Reading a minibinder interface on a Cereibacter head decoration protein

The surface that this binder covers on the head decoration protein of Cereibacter is a patchwork of strands, loops and short helical stretches, mixing aromatic, aliphatic and charged side chains. The binder, an 88-residue miniprotein, meets it mainly with its third and fourth helices.

Target sequence: MAPLIKPPSLGDLVKYELEPNFTRETVTLRAGTAYPLGAVLGLVATGPDAGRFAFAADEAETGETAAAAVLLEPVDATEGERRGTVLRRGPAILSRAELVFDPSLGDESQRAGRIAELTDLGLVVRETA

Starting binder: HNYEVVFEFEGMEITLDDIYELAQYVAEKVGLGDSFADRVIRKVENSNDEEEQKIIFLTLLAIVEAHDAGDDEIRDDLIELLIYRISQ

Folding the sequences together gives this model.
Amino acid sequence: MAPLIKPPSLGDLVKYELEPNFTRETVTLRAGTAYPLGAVLGLVATGPDAGRFAFAADEAETGETAAAAVLLEPVDATEGERRGTVLRRGPAILSRAELVFDPSLGDESQRAGRIAELTDLGLVVRETA
Amino acid sequence: HNYEVVFEFEGMEITLDDIYELAQYVAEKVGLGDSFADRVIRKVENSNDEEEQKIIFLTLLAIVEAHDAGDDEIRDDLIELLIYRISQ
Repeated sequence: MAPLIKPPSLGDLVKYELEPNFTRETVTLRAGTAYPLGAVLGLVATGPDAGRFAFAADEAETGETAAAAVLLEPVDATEGERRGTVLRRGPAILSRAELVFDPSLGDESQRAGRIAELTDLGLVVRETA
Repeated sequence: HNYEVVFEFEGMEITLDDIYELAQYVAEKVGLGDSFADRVIRKVENSNDEEEQKIIFLTLLAIVEAHDAGDDEIRDDLIELLIYRISQ
């Protein structure tokens, strides 16, 4: 018998957050992708989508390579850009296990680099016991 | 005494003295060294980034909250974060 799998929830991702009015923002996600809760996002720096958020990727000509936010709700932007609530800064504590990385970040060292960038935003990423 | 306002938060003006007193309180409560509050203030004064100053202030408050609630793991994670930030 297969084990029960709980759907991801905000409470599984965010372990501690003192002041959501300060730490959260509503942002626009770049069209073309369905973004899950916990997606590690980068800021698009150039091009027609500058100012939008998309998965932080290993290499991107448009600049979204550094982790700049974590998505706090699933957002399906497959057919057009959509607004979503993100964790933009700390102090907050996140579960490492609930973070979702772009497939281009295939190495643990690439993922660890993005986690270090989240720490620079004031977001503690904790290994879940 | 330093009454210089650093930023406004939730309708209250937060001064360097407010942050210093809070940092001293945190240092006493969790056993940080005598220089901790001075290091916090130095970082706040050297930062021209209001967001960073607010992160430091809120992290100090969060440490007190976690300590008072007995959430030692949360408290220790927040202390580590704060030490990292004031050491940059």

At the start, the binder's helix 3 runs past the target's Arg89, Phe22, Pro91, Leu18 and Tyr16. Helix 4 covers the target's Tyr16, Ile93, Val124, Arg126 and the stretch from Thr119 to Gly122. Each variant below carries one substitution in the binder and is compared with the parent, the best design so far. All structures and outcomes are computed, so each verdict reflects a model's view of the interface and not a laboratory measurement.

What happens on changing leucine 58 to glycine, in helix 3? Prediction: the substitution is expected to reduce affinity. Leu58 rests against the target's Leu18, Phe22 and Pro91, whereas glycine only grazes them. Neighbouring contacts shift too, with the binder's Lys54 and Ile55 leaving Phe22. Having no side chain probably leaves this hydrophobic patch poorly covered, and glycine may also loosen the helix.

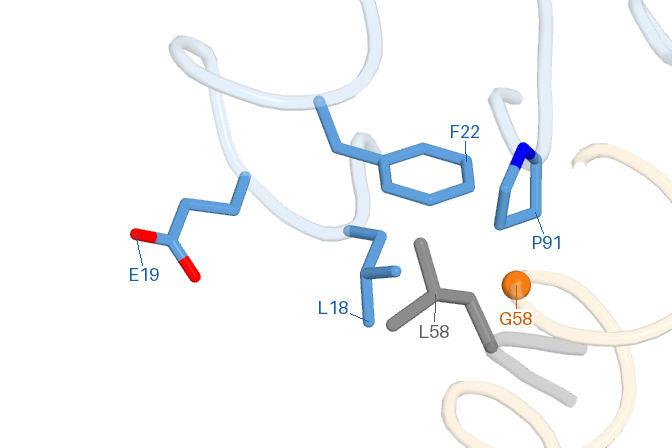
Leucine 58 to glycine beside the target's Leu18, Phe22 and Pro91, with the old side chain gray, the new one orange and target residues blue. Throughout, dashed lines are the polar contacts of just the one model drawn; the text counts only contacts that most of the models share.

How does glutamate 10 to leucine, in a binder loop, fare? Prediction: harmless, but no gain. Glu10 sits near the target's Glu19, a pairing of like charges. Leucine removes that pairing but makes almost no contact, which suggests that the repulsion costs little. The parent stays.

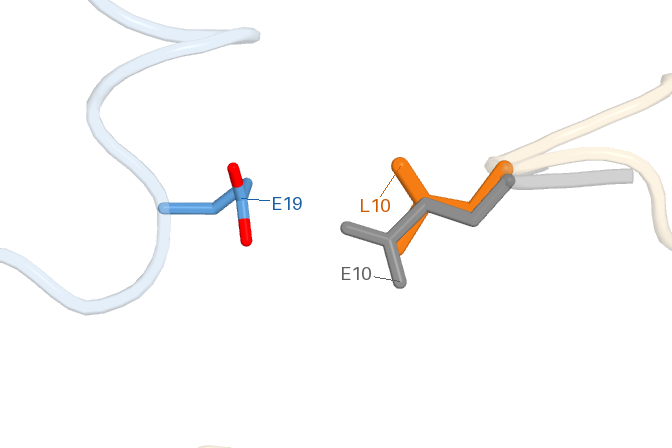
Glutamate 10 to leucine near the target's Glu19.

What about glutamate 51 to alanine, in helix 3? Prediction: this variant is less likely to bind, by the model. Glu51 lies against the target's Arg89 and forms a salt bridge with it. Alanine loses both interactions and merely brushes the target's Phe22, so the charge pair appears to matter.

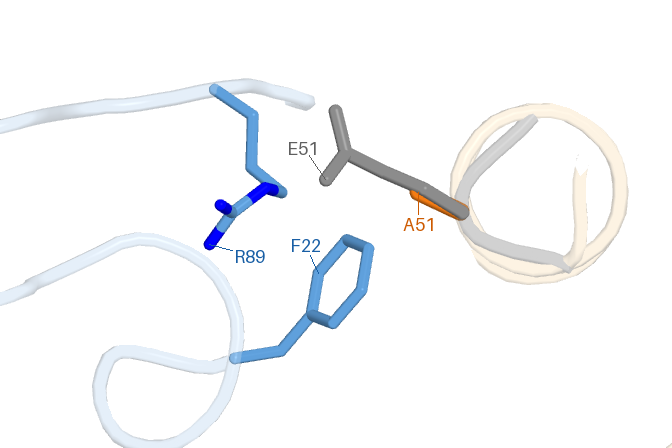
Glutamate 51 to alanine, with the target's Phe22 and Arg89.

In helix 4, what follows from changing isoleucine 74 to leucine? Prediction: a large loss. Ile74 nestles against the target's Tyr16 and Ile93. With leucine, the model cannot place the binder with confidence, so there are no new contacts to interpret. The two side chains are isomers that branch at different carbons, hinting that this site is sensitive to shape.

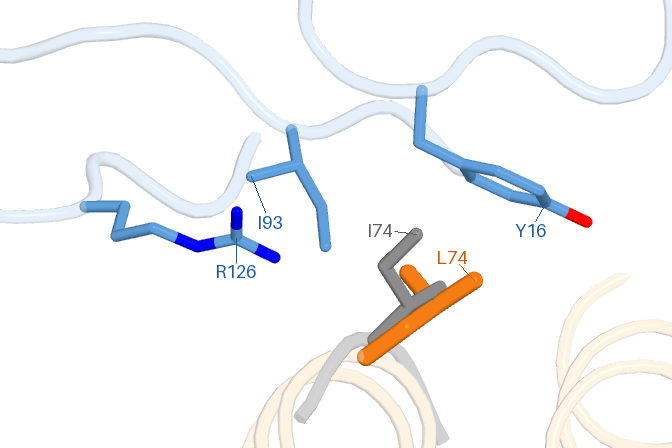
Isoleucine 74 to leucine, with the target's Tyr16, Ile93 and Arg126.

And isoleucine 74 to threonine? Prediction: the substitution is expected to enhance affinity. Threonine keeps the contacts with the target's Tyr16 and Ile93 and adds a hydrogen bond to its Arg126, which the binder's Glu73 now also touches. Like isoleucine, threonine branches at the beta carbon, next to the backbone, so it plausibly preserves the fit while offering the arginine a hydroxyl. This variant becomes the parent.

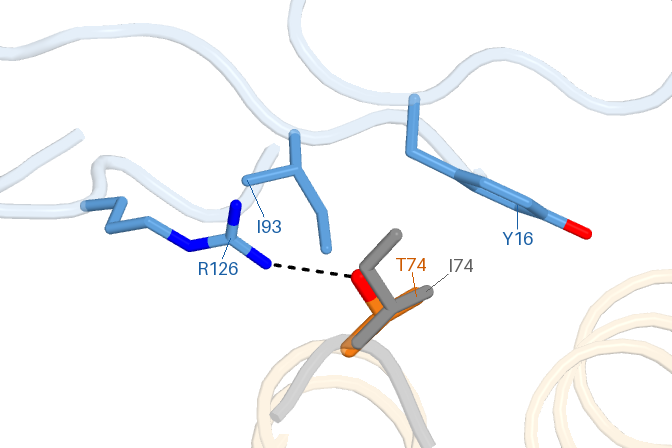
Isoleucine 74 to threonine, with the target's Tyr16, Ile93 and Arg126.

One helical turn along, what does leucine 78 to phenylalanine do? Prediction: affinity is expected to stay about the same. Leu78 touches the target's Tyr16 and Ile93, and the ring extends that reach to Pro91, Ala92 and Val124. Meanwhile the binder's Ile55 loses the target's Gly90, and its Ala62 loses Leu18. These changes may offset each other, and leucine is retained.

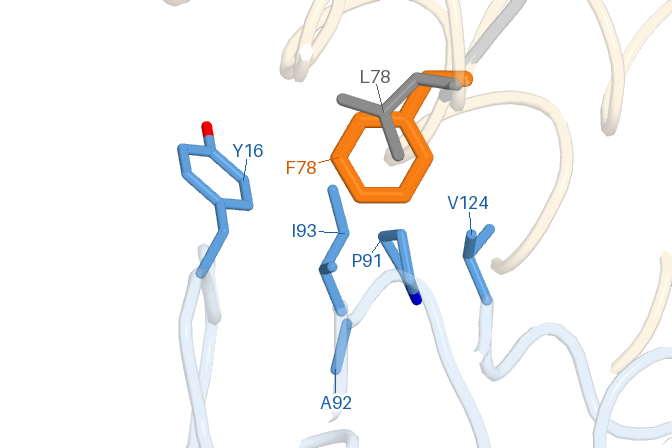
Leucine 78 to phenylalanine among the target's Tyr16, Pro91, Ala92, Ile93 and Val124.

How does the model judge phenylalanine 9 to tyrosine, in the binder's first strand? Prediction: a neutral change, not carried forward. In the parent, Phe9 leans on the target's Glu19 and Phe22. Tyrosine exchanges that packing for a hydrogen bond to Glu19, apparently an even trade.

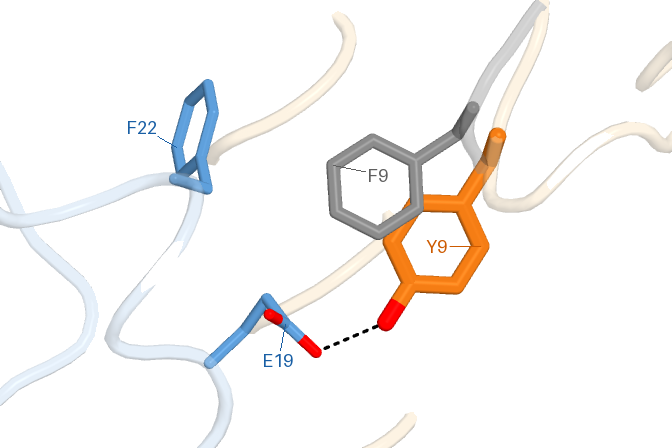
Phenylalanine 9 to tyrosine, with the target's Glu19 and Phe22.

What comes of changing threonine 74 to glutamine? Prediction: far less likely to bind, by the model. Glutamine still meets the target's Tyr16 and Ile93, but the hydrogen bond to Arg126 disappears. The binder's Ile55, Ala62 and Leu78 also lose contact with the target's Gly90, Leu18 and Tyr16, respectively. Isoleucine manages without that hydrogen bond, so shape is probably involved as well: both glutamine and leucine lack a beta branch.

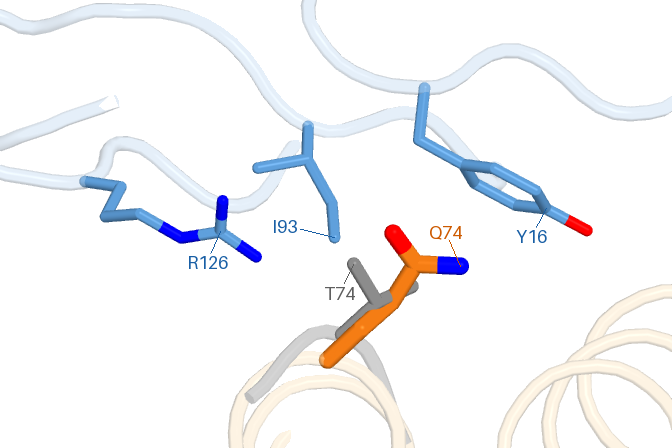
Threonine 74 to glutamine, with the target's Tyr16, Ile93 and Arg126.

Back in helix 3, what is the effect of alanine 62 to aspartate? Prediction: the substitution is expected to reduce affinity sharply. Ala62 sits against the target's Tyr16 and Leu18. Aspartate keeps those contacts and gains a backbone hydrogen bond to Tyr16, but brings a negative charge close to the target's Glu19. The binder's Phe9 loses Glu19, and its Ile55 loses Gly90. Extra bulk and charge in a snug, largely nonpolar spot are plausible causes.

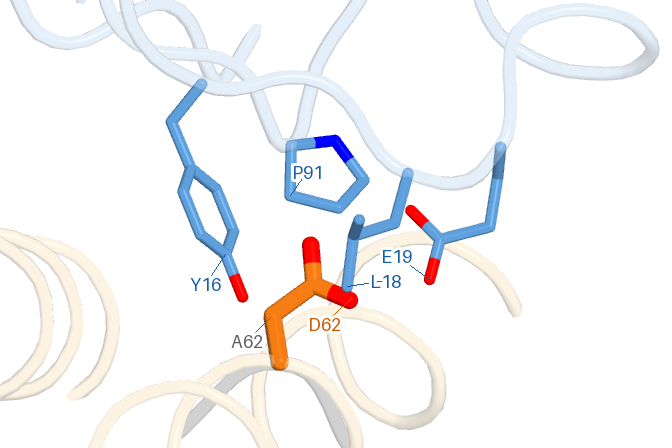
Alanine 62 to aspartate, with the target's Tyr16, Leu18, Glu19 and Pro91.

What does glutamate 10 to leucine do now that the parent carries Thr74? Prediction: again no appreciable change. The like-charge pairing with the target's Glu19 goes, and leucine finds no lasting partner on the target. This loop position seems peripheral, and Glu10 remains.

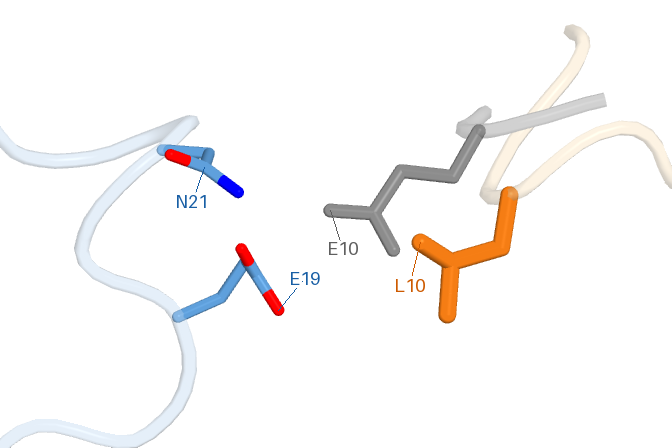
Glutamate 10 to leucine, with the target's Glu19 and Asn21.

Near the end of helix 4, how does arginine 85 to phenylalanine fare? Prediction: a gain. Arg85 hydrogen bonds to the backbone of the target's Thr119 and Asp120. Phenylalanine gives up those bonds and lies against the target's Gly122. Glycine leaves its backbone exposed, which may suit a flat ring, and hydrogen bonds that compete with water can be worth little. This variant, with Thr74 and Phe85, is the new parent.

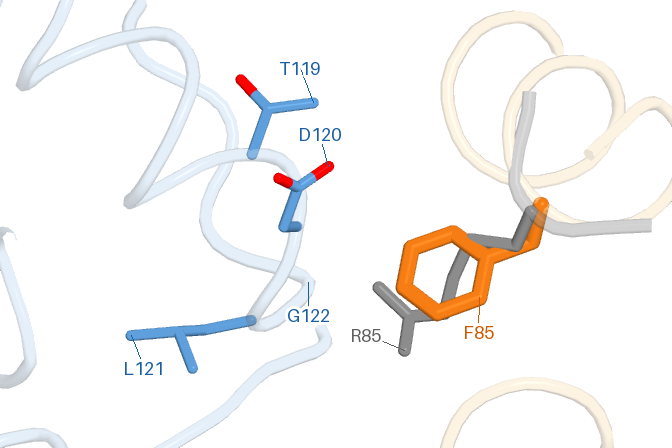
Arginine 85 to phenylalanine beside the target's Thr119, Asp120, Leu121 and Gly122.

What about lysine 54 to glutamine, in helix 3? Prediction: harmless, without improving on the parent. Both side chains rest on the target's Phe22. The contact probably relies on their methylene groups, with little role for lysine's charge.

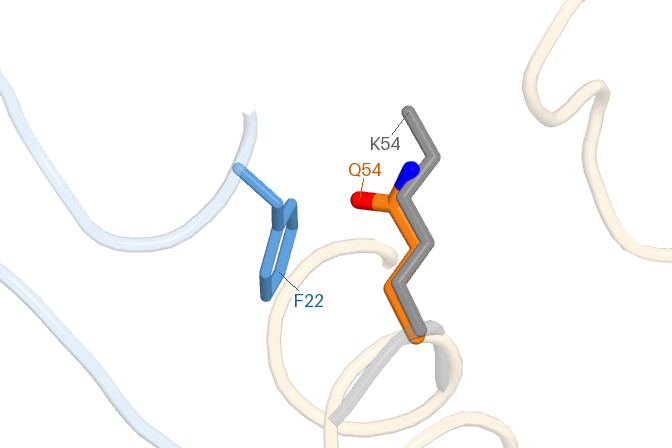
Lysine 54 to glutamine beside the target's Phe22.

With Phe85 in place, what does leucine 78 to phenylalanine do? Prediction: neither a gain nor a loss. The ring again adds the target's Pro91, Ala92 and Val124 to leucine's contacts with Tyr16 and Ile93. The binder's Phe85 picks up the target's Asp120, while its Ala62 loses Leu18. Touching more of the target need not improve a design, and Leu78 stays.

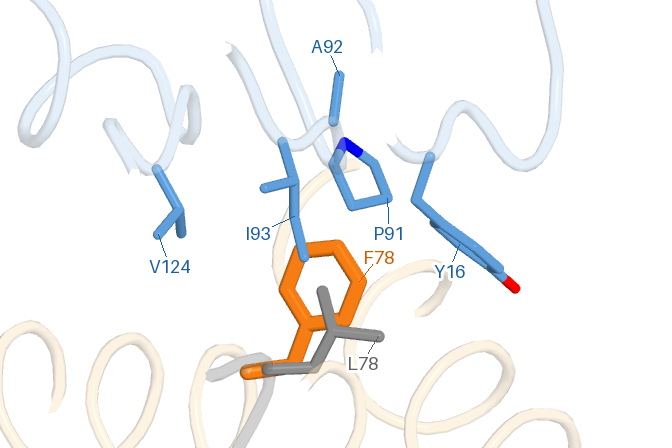
Leucine 78 to phenylalanine, with the target's Tyr16, Pro91, Ala92, Ile93 and Val124.

How is leucine 58 to alanine received? Prediction: about as likely to bind as the parent, by the model. Alanine keeps the target's Phe22 and Pro91 but lets go of Leu18. The binder's Leu61 now reaches Leu18, and its Ala62 reaches Pro91. Unlike glycine, tried on an earlier parent, a methyl group seems sufficient, perhaps because it retains some packing and favors a helix.

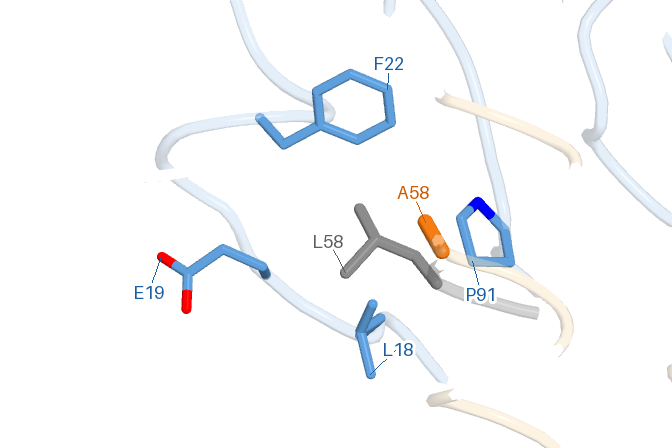
Leucine 58 to alanine, with the target's Leu18, Glu19, Phe22 and Pro91.

And leucine 58 to valine? Prediction: affinity is expected to hold steady. Valine keeps the target's Phe22 and Pro91 and exchanges Leu18 for Glu19. The binder's Thr59 and Glu65 move onto Pro91 and Leu18, respectively, and its Ala62 gains a backbone hydrogen bond to the target's Tyr16. The site appears to accept nonpolar side chains of several sizes. The parent keeps Leu58.

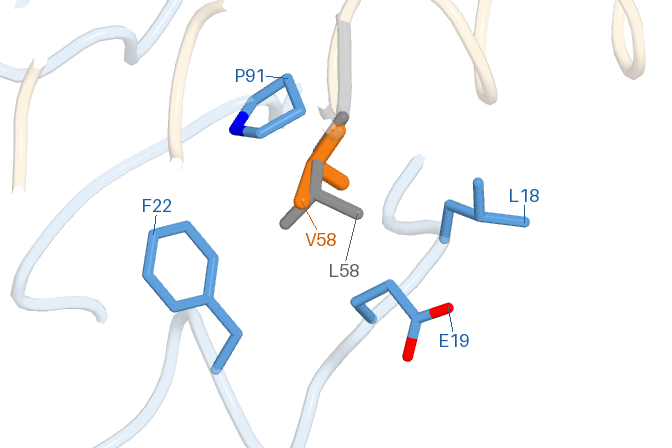
Leucine 58 to valine, with the target's Leu18, Glu19, Phe22 and Pro91.

What results from changing alanine 62 to leucine? Prediction: very harmful. Leucine adds the target's Pro91 to alanine's contacts with Tyr16 and Leu18, but the binder's Leu58 loses Leu18. These contacts alone do not explain so large a drop. Since both a charged and a nonpolar replacement fare badly, limited room is the simplest inference.

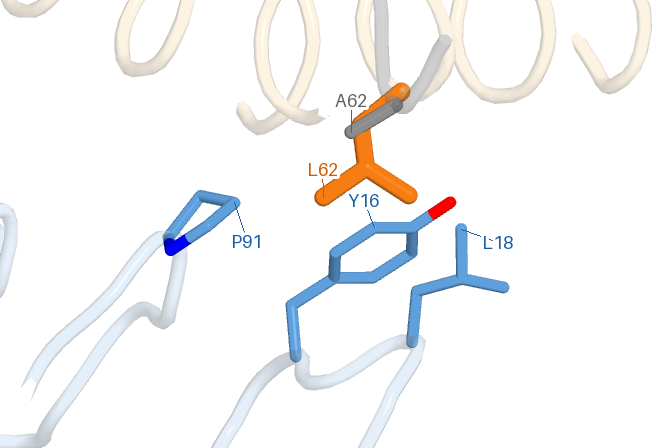
Alanine 62 to leucine, with the target's Tyr16, Leu18 and Pro91.

What does glutamate 51 to aspartate do? Prediction: essentially no change, so Glu51 stays. The shorter acid keeps the contact and salt bridge with the target's Arg89 and also touches its Phe22. Set beside the predicted loss with alanine, this suggests that charge matters here more than length.

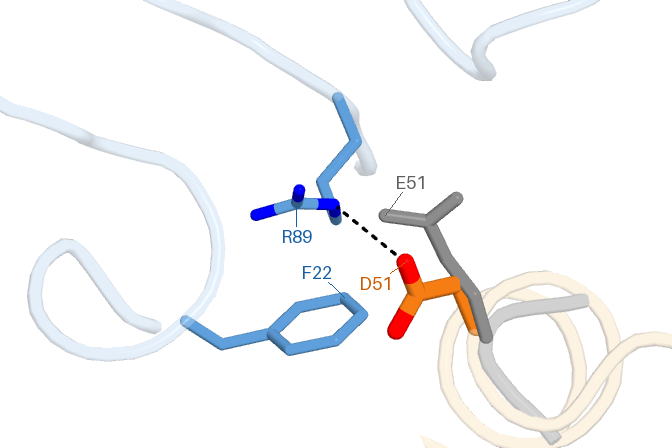
Glutamate 51 to aspartate, with the target's Phe22 and Arg89.

The best design overall carries isoleucine 74 to threonine and arginine 85 to phenylalanine. The model is confident of its interface and rates it far more likely to bind than the starting design.

Final binder: HNYEVVFEFEGMEITLDDIYELAQYVAEKVGLGDSFADRVIRKVENSNDEEEQKIIFLTLLAIVEAHDAGDDETRDDLIELLIYFISQ

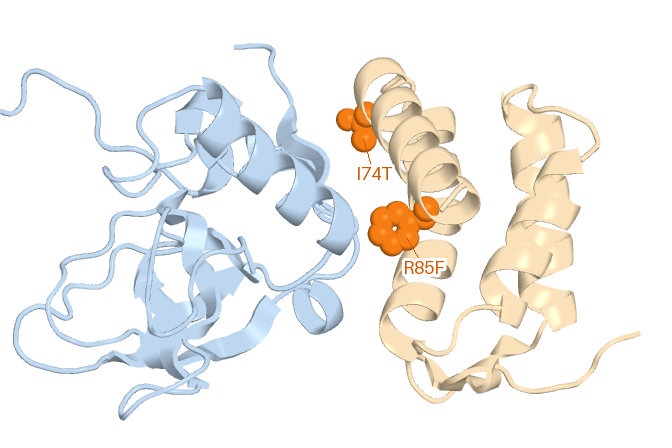
The final complex, with the target pale blue, the binder pale orange and the side chains that differ from the start as orange spheres.

What, then, does this target want? The predictions favor close-fitting side chains around its Tyr16. Binder position 74 does best with threonine, which meets the target's Tyr16 and Ile93 and hydrogen bonds to Arg126, and position 62 does best with alanine. The model also favors an acid of either length at 51, facing the target's Arg89, and phenylalanine over arginine at 85, against its Gly122. Position 58 appears to need a nonpolar side chain over the target's Phe22 and Pro91, though alanine suffices, and 78 accepts leucine or phenylalanine.

Positions 9, 10 and 54 tolerate the substitutions tried. The modelled interface also includes the binder's Glu73 and Asp77 paired with the target's Arg126, along with its own Ile55, Glu65, Leu81 and Tyr84, but none of these is varied, so their importance is untested. The predictions argue against glycine at 58 and removing the acid at 51, and most strongly against leucine or glutamine at 74 and aspartate or leucine at 62.